Client: How does a binder cover a site where leucines and aromatic rings lie among arginines and acidic side chains? The target is bacterial 3-dehydroquinate dehydratase: MKILVLNGPNLNLLGIREPEIYGKVSLEEIEKDLTGFAENQGVEIIFYQKNGEGELIDLIHRYYREIDGILINPGAYTHYSIALRDALLAVGKPAVEVHLSNLYKREEFRQHSVTAGACIGYIAGFGVDSYRLGLIALIDYLKRRDNDGASGKA

The starting design is a 94-residue minibinder: GYIFETEELRIPKPYFDKKEGIFYFAAEFEKDGLFLPLAVDFNVKTEEVEPGPDYDDEFEDIPEFKELDKEAEEYVKKEIEKFKEKLLELAKEQ

Predicted starting complex, target first:
Amino acid sequence: MKILVLNGPNLNLLGIREPEIYGKVSLEEIEKDLTGFAENQGVEIIFYQKNGEGELIDLIHRYYREIDGILINPGAYTHYSIALRDALLAVGKPAVEVHLSNLYKREEFRQHSVTAGACIGYIAGFGVDSYRLGLIALIDYLKRRDNDGASGKA
Amino acid sequence: GYIFETEELRIPKPYFDKKEGIFYFAAEFEKDGLFLPLAVDFNVKTEEVEPGPDYDDEFEDIPEFKELDKEAEEYVKKEIEKFKEKLLELAKEQ
């Protein structure tokens, strides 16, 4: 099982700016935690952060044939990137969207996700734990789908 | 691809919502090592450009981004205004 983990604009700055809000956990530390957990499950992680919308889309197009699922924090693109939504829909891989903060605590225009509709699930508001929880949910979804398909009777 | 591209401002091909009459641009502004994603709308009915950097809550109040917001908004508005007549024409063809 292979999972692509994508991180949108500015998420590389986690733990560098505003450490008091999220306990100074960096994106590198999130990657290390997810990779360690995934290895214990027999799961491989491919992990990227990109600022550009096209760069995220290019990664989706590059990897979709070799991965089983996508875990994505789209950052700011959450609220308006139709192209990212369409890329997720087009490759047809199960995706889980994650966010550190609870979107419903934001200003109204930041509460809407155009990308979540392309995902099988959505986890937000647990800080860095949103990533681990989203990964667990995606792995369990993929295992359940494979068991149903492997039984042939589903 | 980009319909406009410099080192500081990149404007991709927009998505057109025919129902609402709105072109959506996921523009990119980058200066002094800071990356500002810009959610820009052009409404064909009002002929107005509605710009604004759109950050996650974690980065919303960073002073360096706030200092660049106005410059980025002015730059992207200026460049999209140059395409206004083409955008209106494309909307009629849709």

Consultant: It has to bury nonpolar surface while leaving charges with partners or water. Initially, the binder's strands set Tyr15 against target Ile82, Phe35 and Pro37 against target Pro9, and Ala26 and Ala39 against target Tyr80. An acidic loop and the first helix add further contacts. Every structure and outcome here comes from computation, not experiment.

Client: What does Y15F/E64N do?

Consultant: It is predicted to be very damaging, leaving no reliable pose. Binder position 15 loses its hydroxyl, and helix position 64 loses the charge that pairs with target Arg17. Either loss could be responsible.

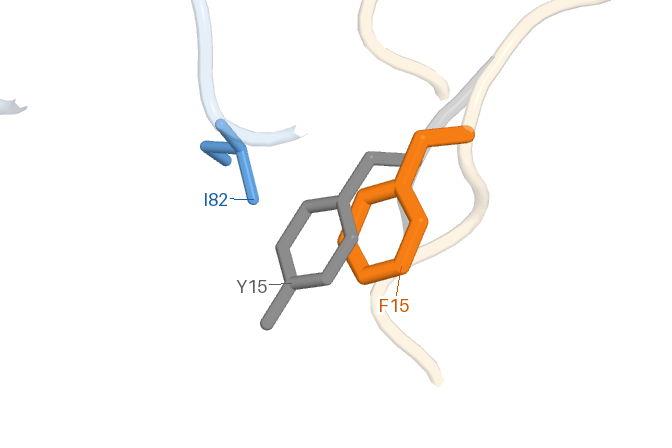
Y15F beside target Ile82, with the old side chain gray, the new one orange and target residues blue. Dashes in these pictures mark polar contacts in a single prediction; a bond that most other predictions lack is treated as absent in the text.

Client: And I62M, in the loop?

Consultant: The modelled interaction gets stronger. Isoleucine rests against target Arg17, while methionine also reaches Tyr22, probably because it is longer and more flexible. This becomes the best design so far, on which the next step builds.

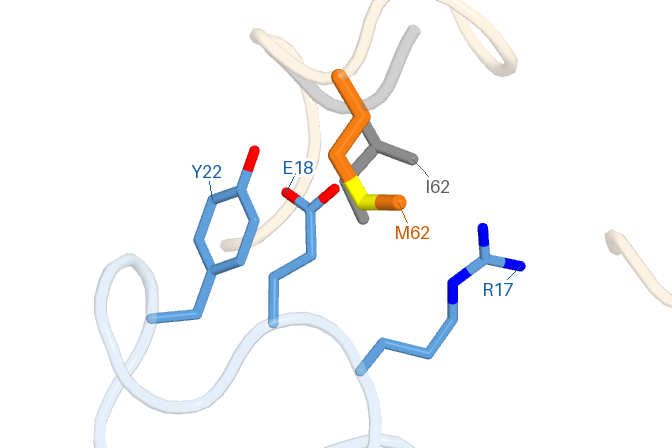
I62M with target Arg17, Glu18 and Tyr22.

Client: What about F35T?

Consultant: It is a far poorer predicted binder, with no dependable placement. On strand 5, Phe35 lies against target Pro9 and Asn51, and its backbone hydrogen-bonds to Asn10. Threonine is presumably too small to replace the ring.

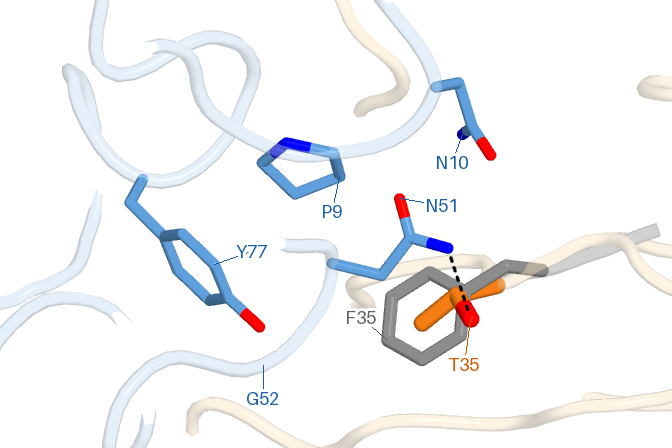
F35T near target Pro9, Asn10 and Asn51.

Client: How does E58P/E64D fare?

Consultant: The pair is predicted to be harmful. Asp64 keeps the salt bridge to target Arg17, and loop position 58 only grazes the target before and after. Nearby loop contacts with target Phe109 and Arg110 are reshuffled, perhaps because proline restricts the backbone, but this step isolates neither substitution.

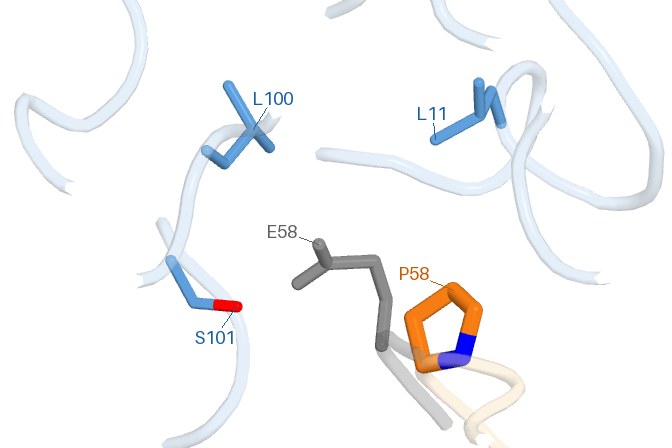
E58P with target Leu11, Leu100 and Ser101.

Client: What happens with F59M?

Consultant: The modelled interaction gets weaker. Methionine keeps this loop position's contacts with target Asn10 and Leu13 but misses Tyr22. Binder Tyr55 also leaves target His79 and Tyr80, and these losses may outweigh a new salt bridge from binder Asp57 to target Arg106.

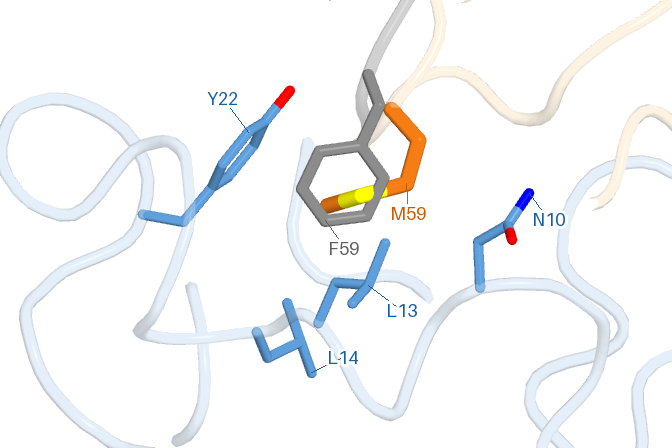
F59M among target Asn10, Leu13, Leu14 and Tyr22.

Client: And E58L/E60A?

Consultant: Together they are predicted to be helpful, and both are carried forward. Where glutamate made only glancing contact, Leu58 settles against target Leu11 and Leu14, a sensible nonpolar match. Ala60 gives up a salt bridge to target Arg106 and most contact with Arg110. The new packing may outweigh that loss, though the credit belongs to the pair.

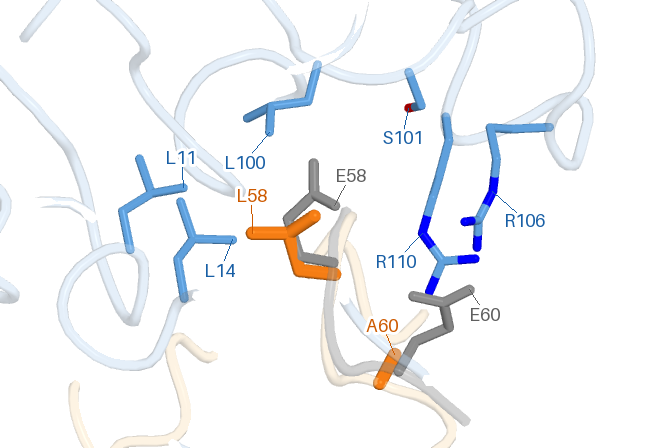
E58L/E60A with target Leu11, Leu14, Arg106 and Arg110.

Client: What does E28L/L34Y give?

Consultant: A much poorer predicted binder, without a trustworthy pose. Both original strand residues merely brush the target, Glu28 at Gly52, Glu53 and Tyr77, and Leu34 at Arg17. Such light contacts do not explain the result.

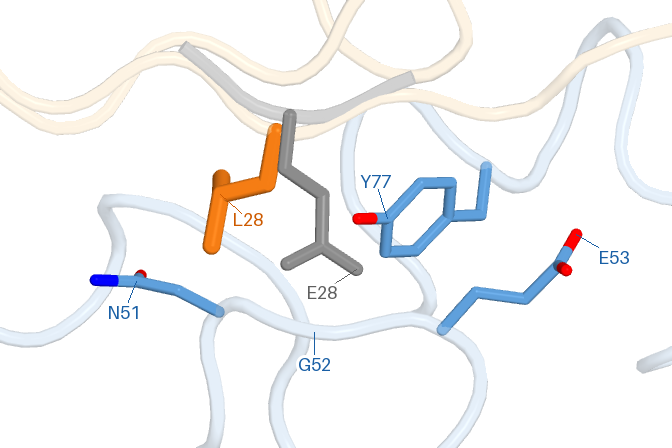
E28L laid onto the earlier design's pose, near target Gly52, Glu53 and Tyr77.

Client: How about A39D, on strand 5?

Consultant: It is predicted to be very harmful. Aspartate still touches target Tyr80, but binder Leu58 loses target Leu14, Met62 loses target Tyr22, and Asp57 loses its backbone hydrogen bond to target Arg106. A likely cost is stripping water from a carboxylate pressed against an aromatic ring.

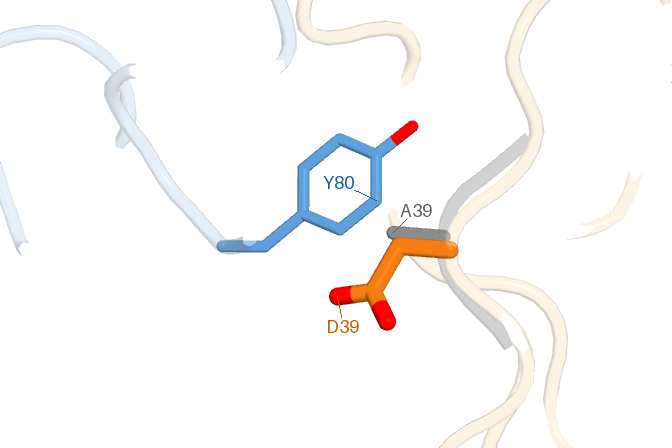
A39D beside target Tyr80.

Client: And E28R?

Consultant: The modelled interaction gets far weaker, and no convincing pose emerges. Swapping an acid for a base near target Glu53 looks attractive on paper, so simple charge pairing does not account for this.

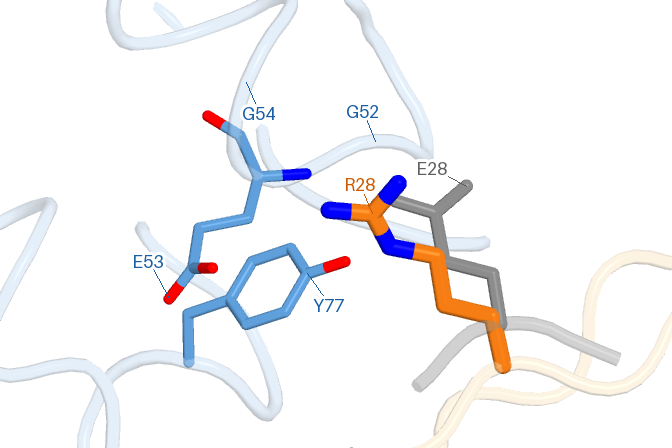
E28R near target Gly52, Glu53 and Tyr77.

Client: What of D57E, in the loop?

Consultant: It is predicted to be harmless, with essentially no change. Aspartate hydrogen-bonds to target His79 and, through the backbone, Arg106. The longer glutamate instead hydrogen-bonds to target Ser101, forms a salt bridge with Arg106 and leans on Arg110. The trade seems even, and Asp57 stays.

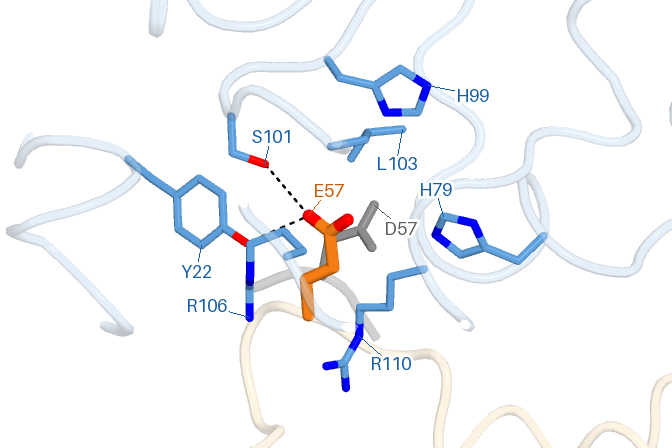
D57E with target His79, Ser101, Arg106 and Arg110.

Client: What does E28M do?

Consultant: It is predicted to be severely damaging, with no reliable placement. Methionine and arginine each fare badly here alone, as does leucine in a pair. Binder Glu28 may support the fold or the polar surroundings, but its faint target contacts cannot settle that.

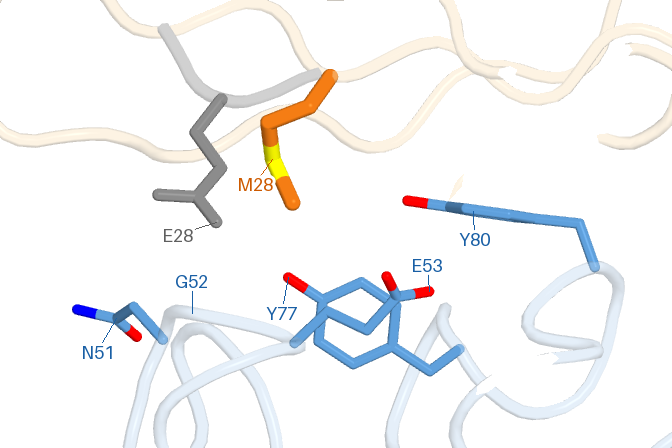
E28M near target Glu53, Tyr77 and Tyr80.

Client: And F59T?

Consultant: This is a better predicted binder and becomes the best design so far. Threonine keeps only target Asn10, releasing Leu13 and Tyr22, and the loop's contacts shift. Binder Asp56 meets target Ala76, while Asp57 gains packing against target Arg106 and a backbone hydrogen bond to Tyr22. Their backbone bonds to the target arginines go, as does binder Met62's contact with Tyr22. Since methionine at 59 is harmful in the model, the gain may come from a loop shape that threonine favors, rather than simply from removing the ring.

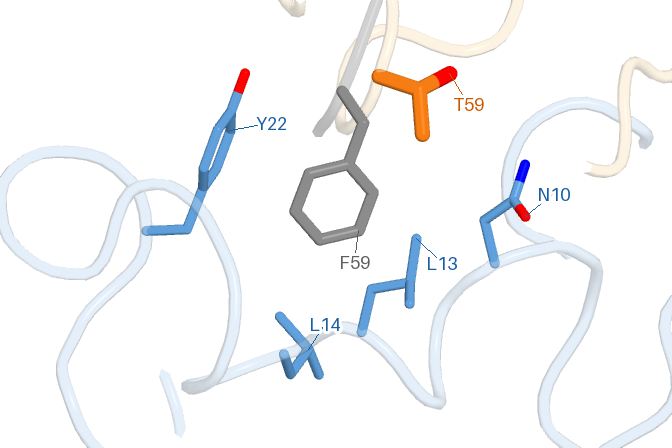
F59T among target Asn10, Leu13, Leu14 and Tyr22.

Client: How does Y55L/T59S turn out?

Consultant: The modelled interaction gets much weaker. In the loop, Tyr55 nestles among target Ala76, His79, Tyr80 and Phe109, whereas leucine offers just a backbone hydrogen bond to Arg110. Ser59 scarcely reaches target Asn10. Both positions lose packing, so the blame cannot be assigned from this step.

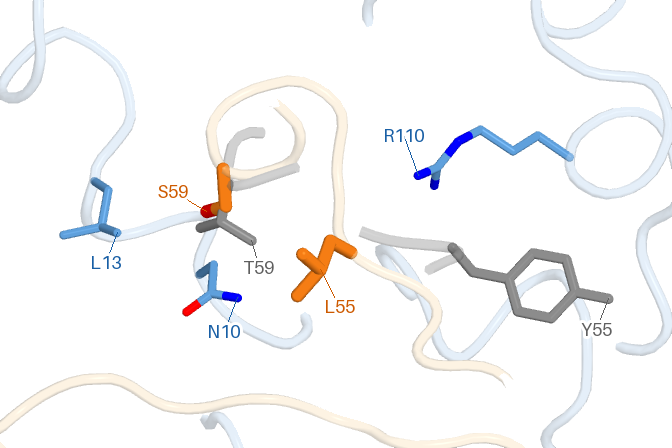
Y55L/T59S with target Asn10, Leu13 and Arg110, the old binder laid onto the new pose.

Client: What about L38P/P53R?

Consultant: That pair is predicted to be highly damaging and yields no credible pose. Leu38 only skims target Tyr80, but proline there could disrupt strand 5 by removing a backbone hydrogen-bond donor. Arg53 replaces a rigid loop proline that rests on target Phe109. Either could matter.

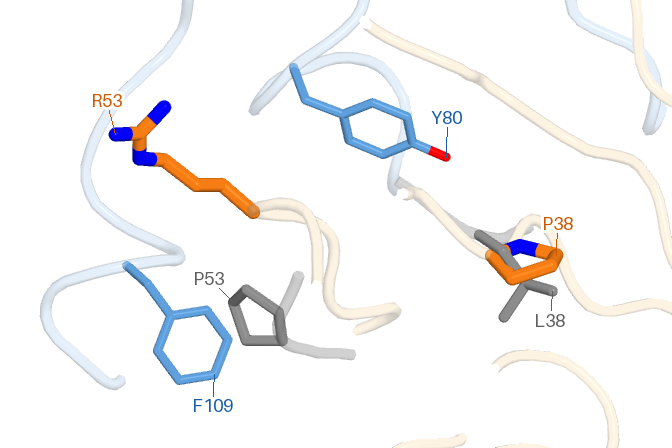
L38P/P53R laid onto the earlier design's pose, with target Tyr80 and Phe109.

Client: And Y55Q?

Consultant: It makes a far poorer predicted binder. Like leucine, glutamine trades the ring's packing for a backbone hydrogen bond to target Arg110, and new strand contacts with target Tyr80 do not compensate. This single substitution suggests that the largely aromatic pocket needs a broad, flat side chain.

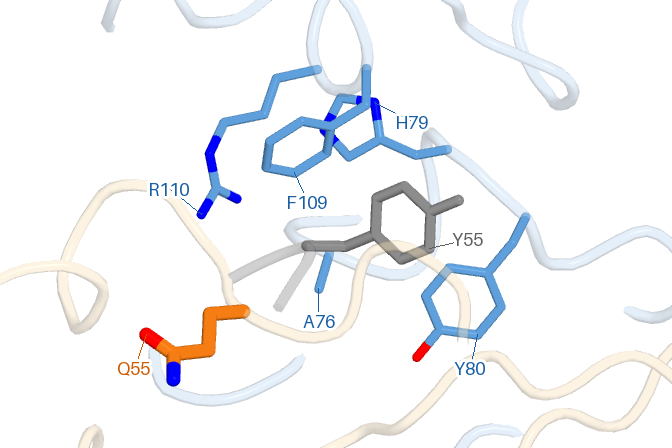
Y55Q with target Ala76, His79, Tyr80, Phe109 and Arg110.

Client: What happens with A26L, on strand 4?

Consultant: The modelled interaction gets much weaker. Alanine at this stage touches target Glu53, while leucine reaches Tyr77, Tyr80 and Ser81. Binder Tyr24 and Asp41 also gain contacts with target Tyr80. Added contacts do not explain the decline, though the extra bulk may disturb how the sheet sits.

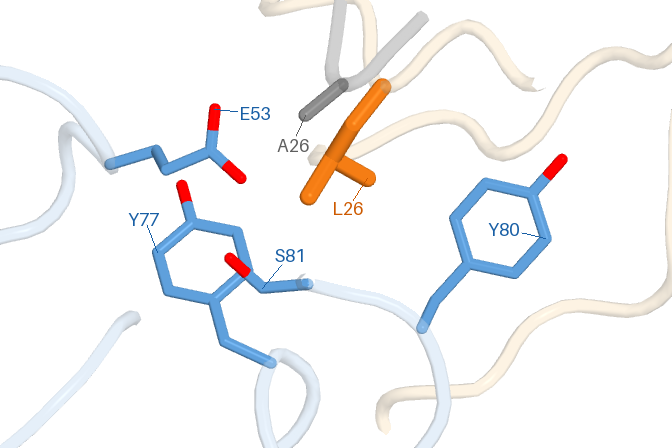
A26L among target Glu53, Tyr77, Tyr80 and Ser81.

Client: Which design comes out best overall?

Consultant: The one carrying E58L/F59T/E60A/I62M, a far better predicted binder than the start, with a confidently modelled interface: GYIFETEELRIPKPYFDKKEGIFYFAAEFEKDGLFLPLAVDFNVKTEEVEPGPDYDDLTADMPEFKELDKEAEEYVKKEIEKFKEKLLELAKEQ

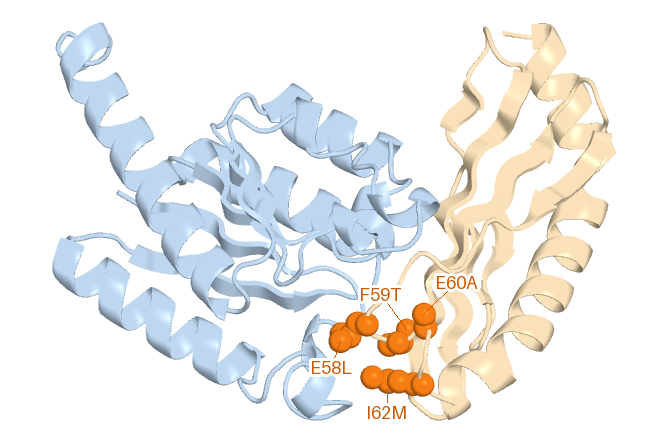
The final complex, with the target pale blue, the binder pale orange and side chains that differ from the start as orange spheres.

Client: So what does this target want from a binder?

Consultant: The predictions favor aromatic rings at binder positions 35, against target Pro9 and Asn51, and 55, among target His79, Tyr80 and Phe109. On the strands, they favor small alanines at 26 and 39 and, for unclear reasons, glutamate at 28. In the loop, they favor Thr59 by target Asn10, flexible Met62 along target Arg17 and Glu18, and nonpolar Leu58 by target Leu11 and Tyr22, together with Ala60. Position 57 accepts either acid near target Arg106. Binder Tyr15, Pro53 and Glu64 seem worth keeping against target Ile82, Phe109 and Arg17 respectively, though that evidence comes only from paired substitutions.

The predictions argue against removing the rings at 35 or 55, adding bulk at 26, placing an acid at 39 or replacing Glu28, and more tentatively against prolines at 38 and 58.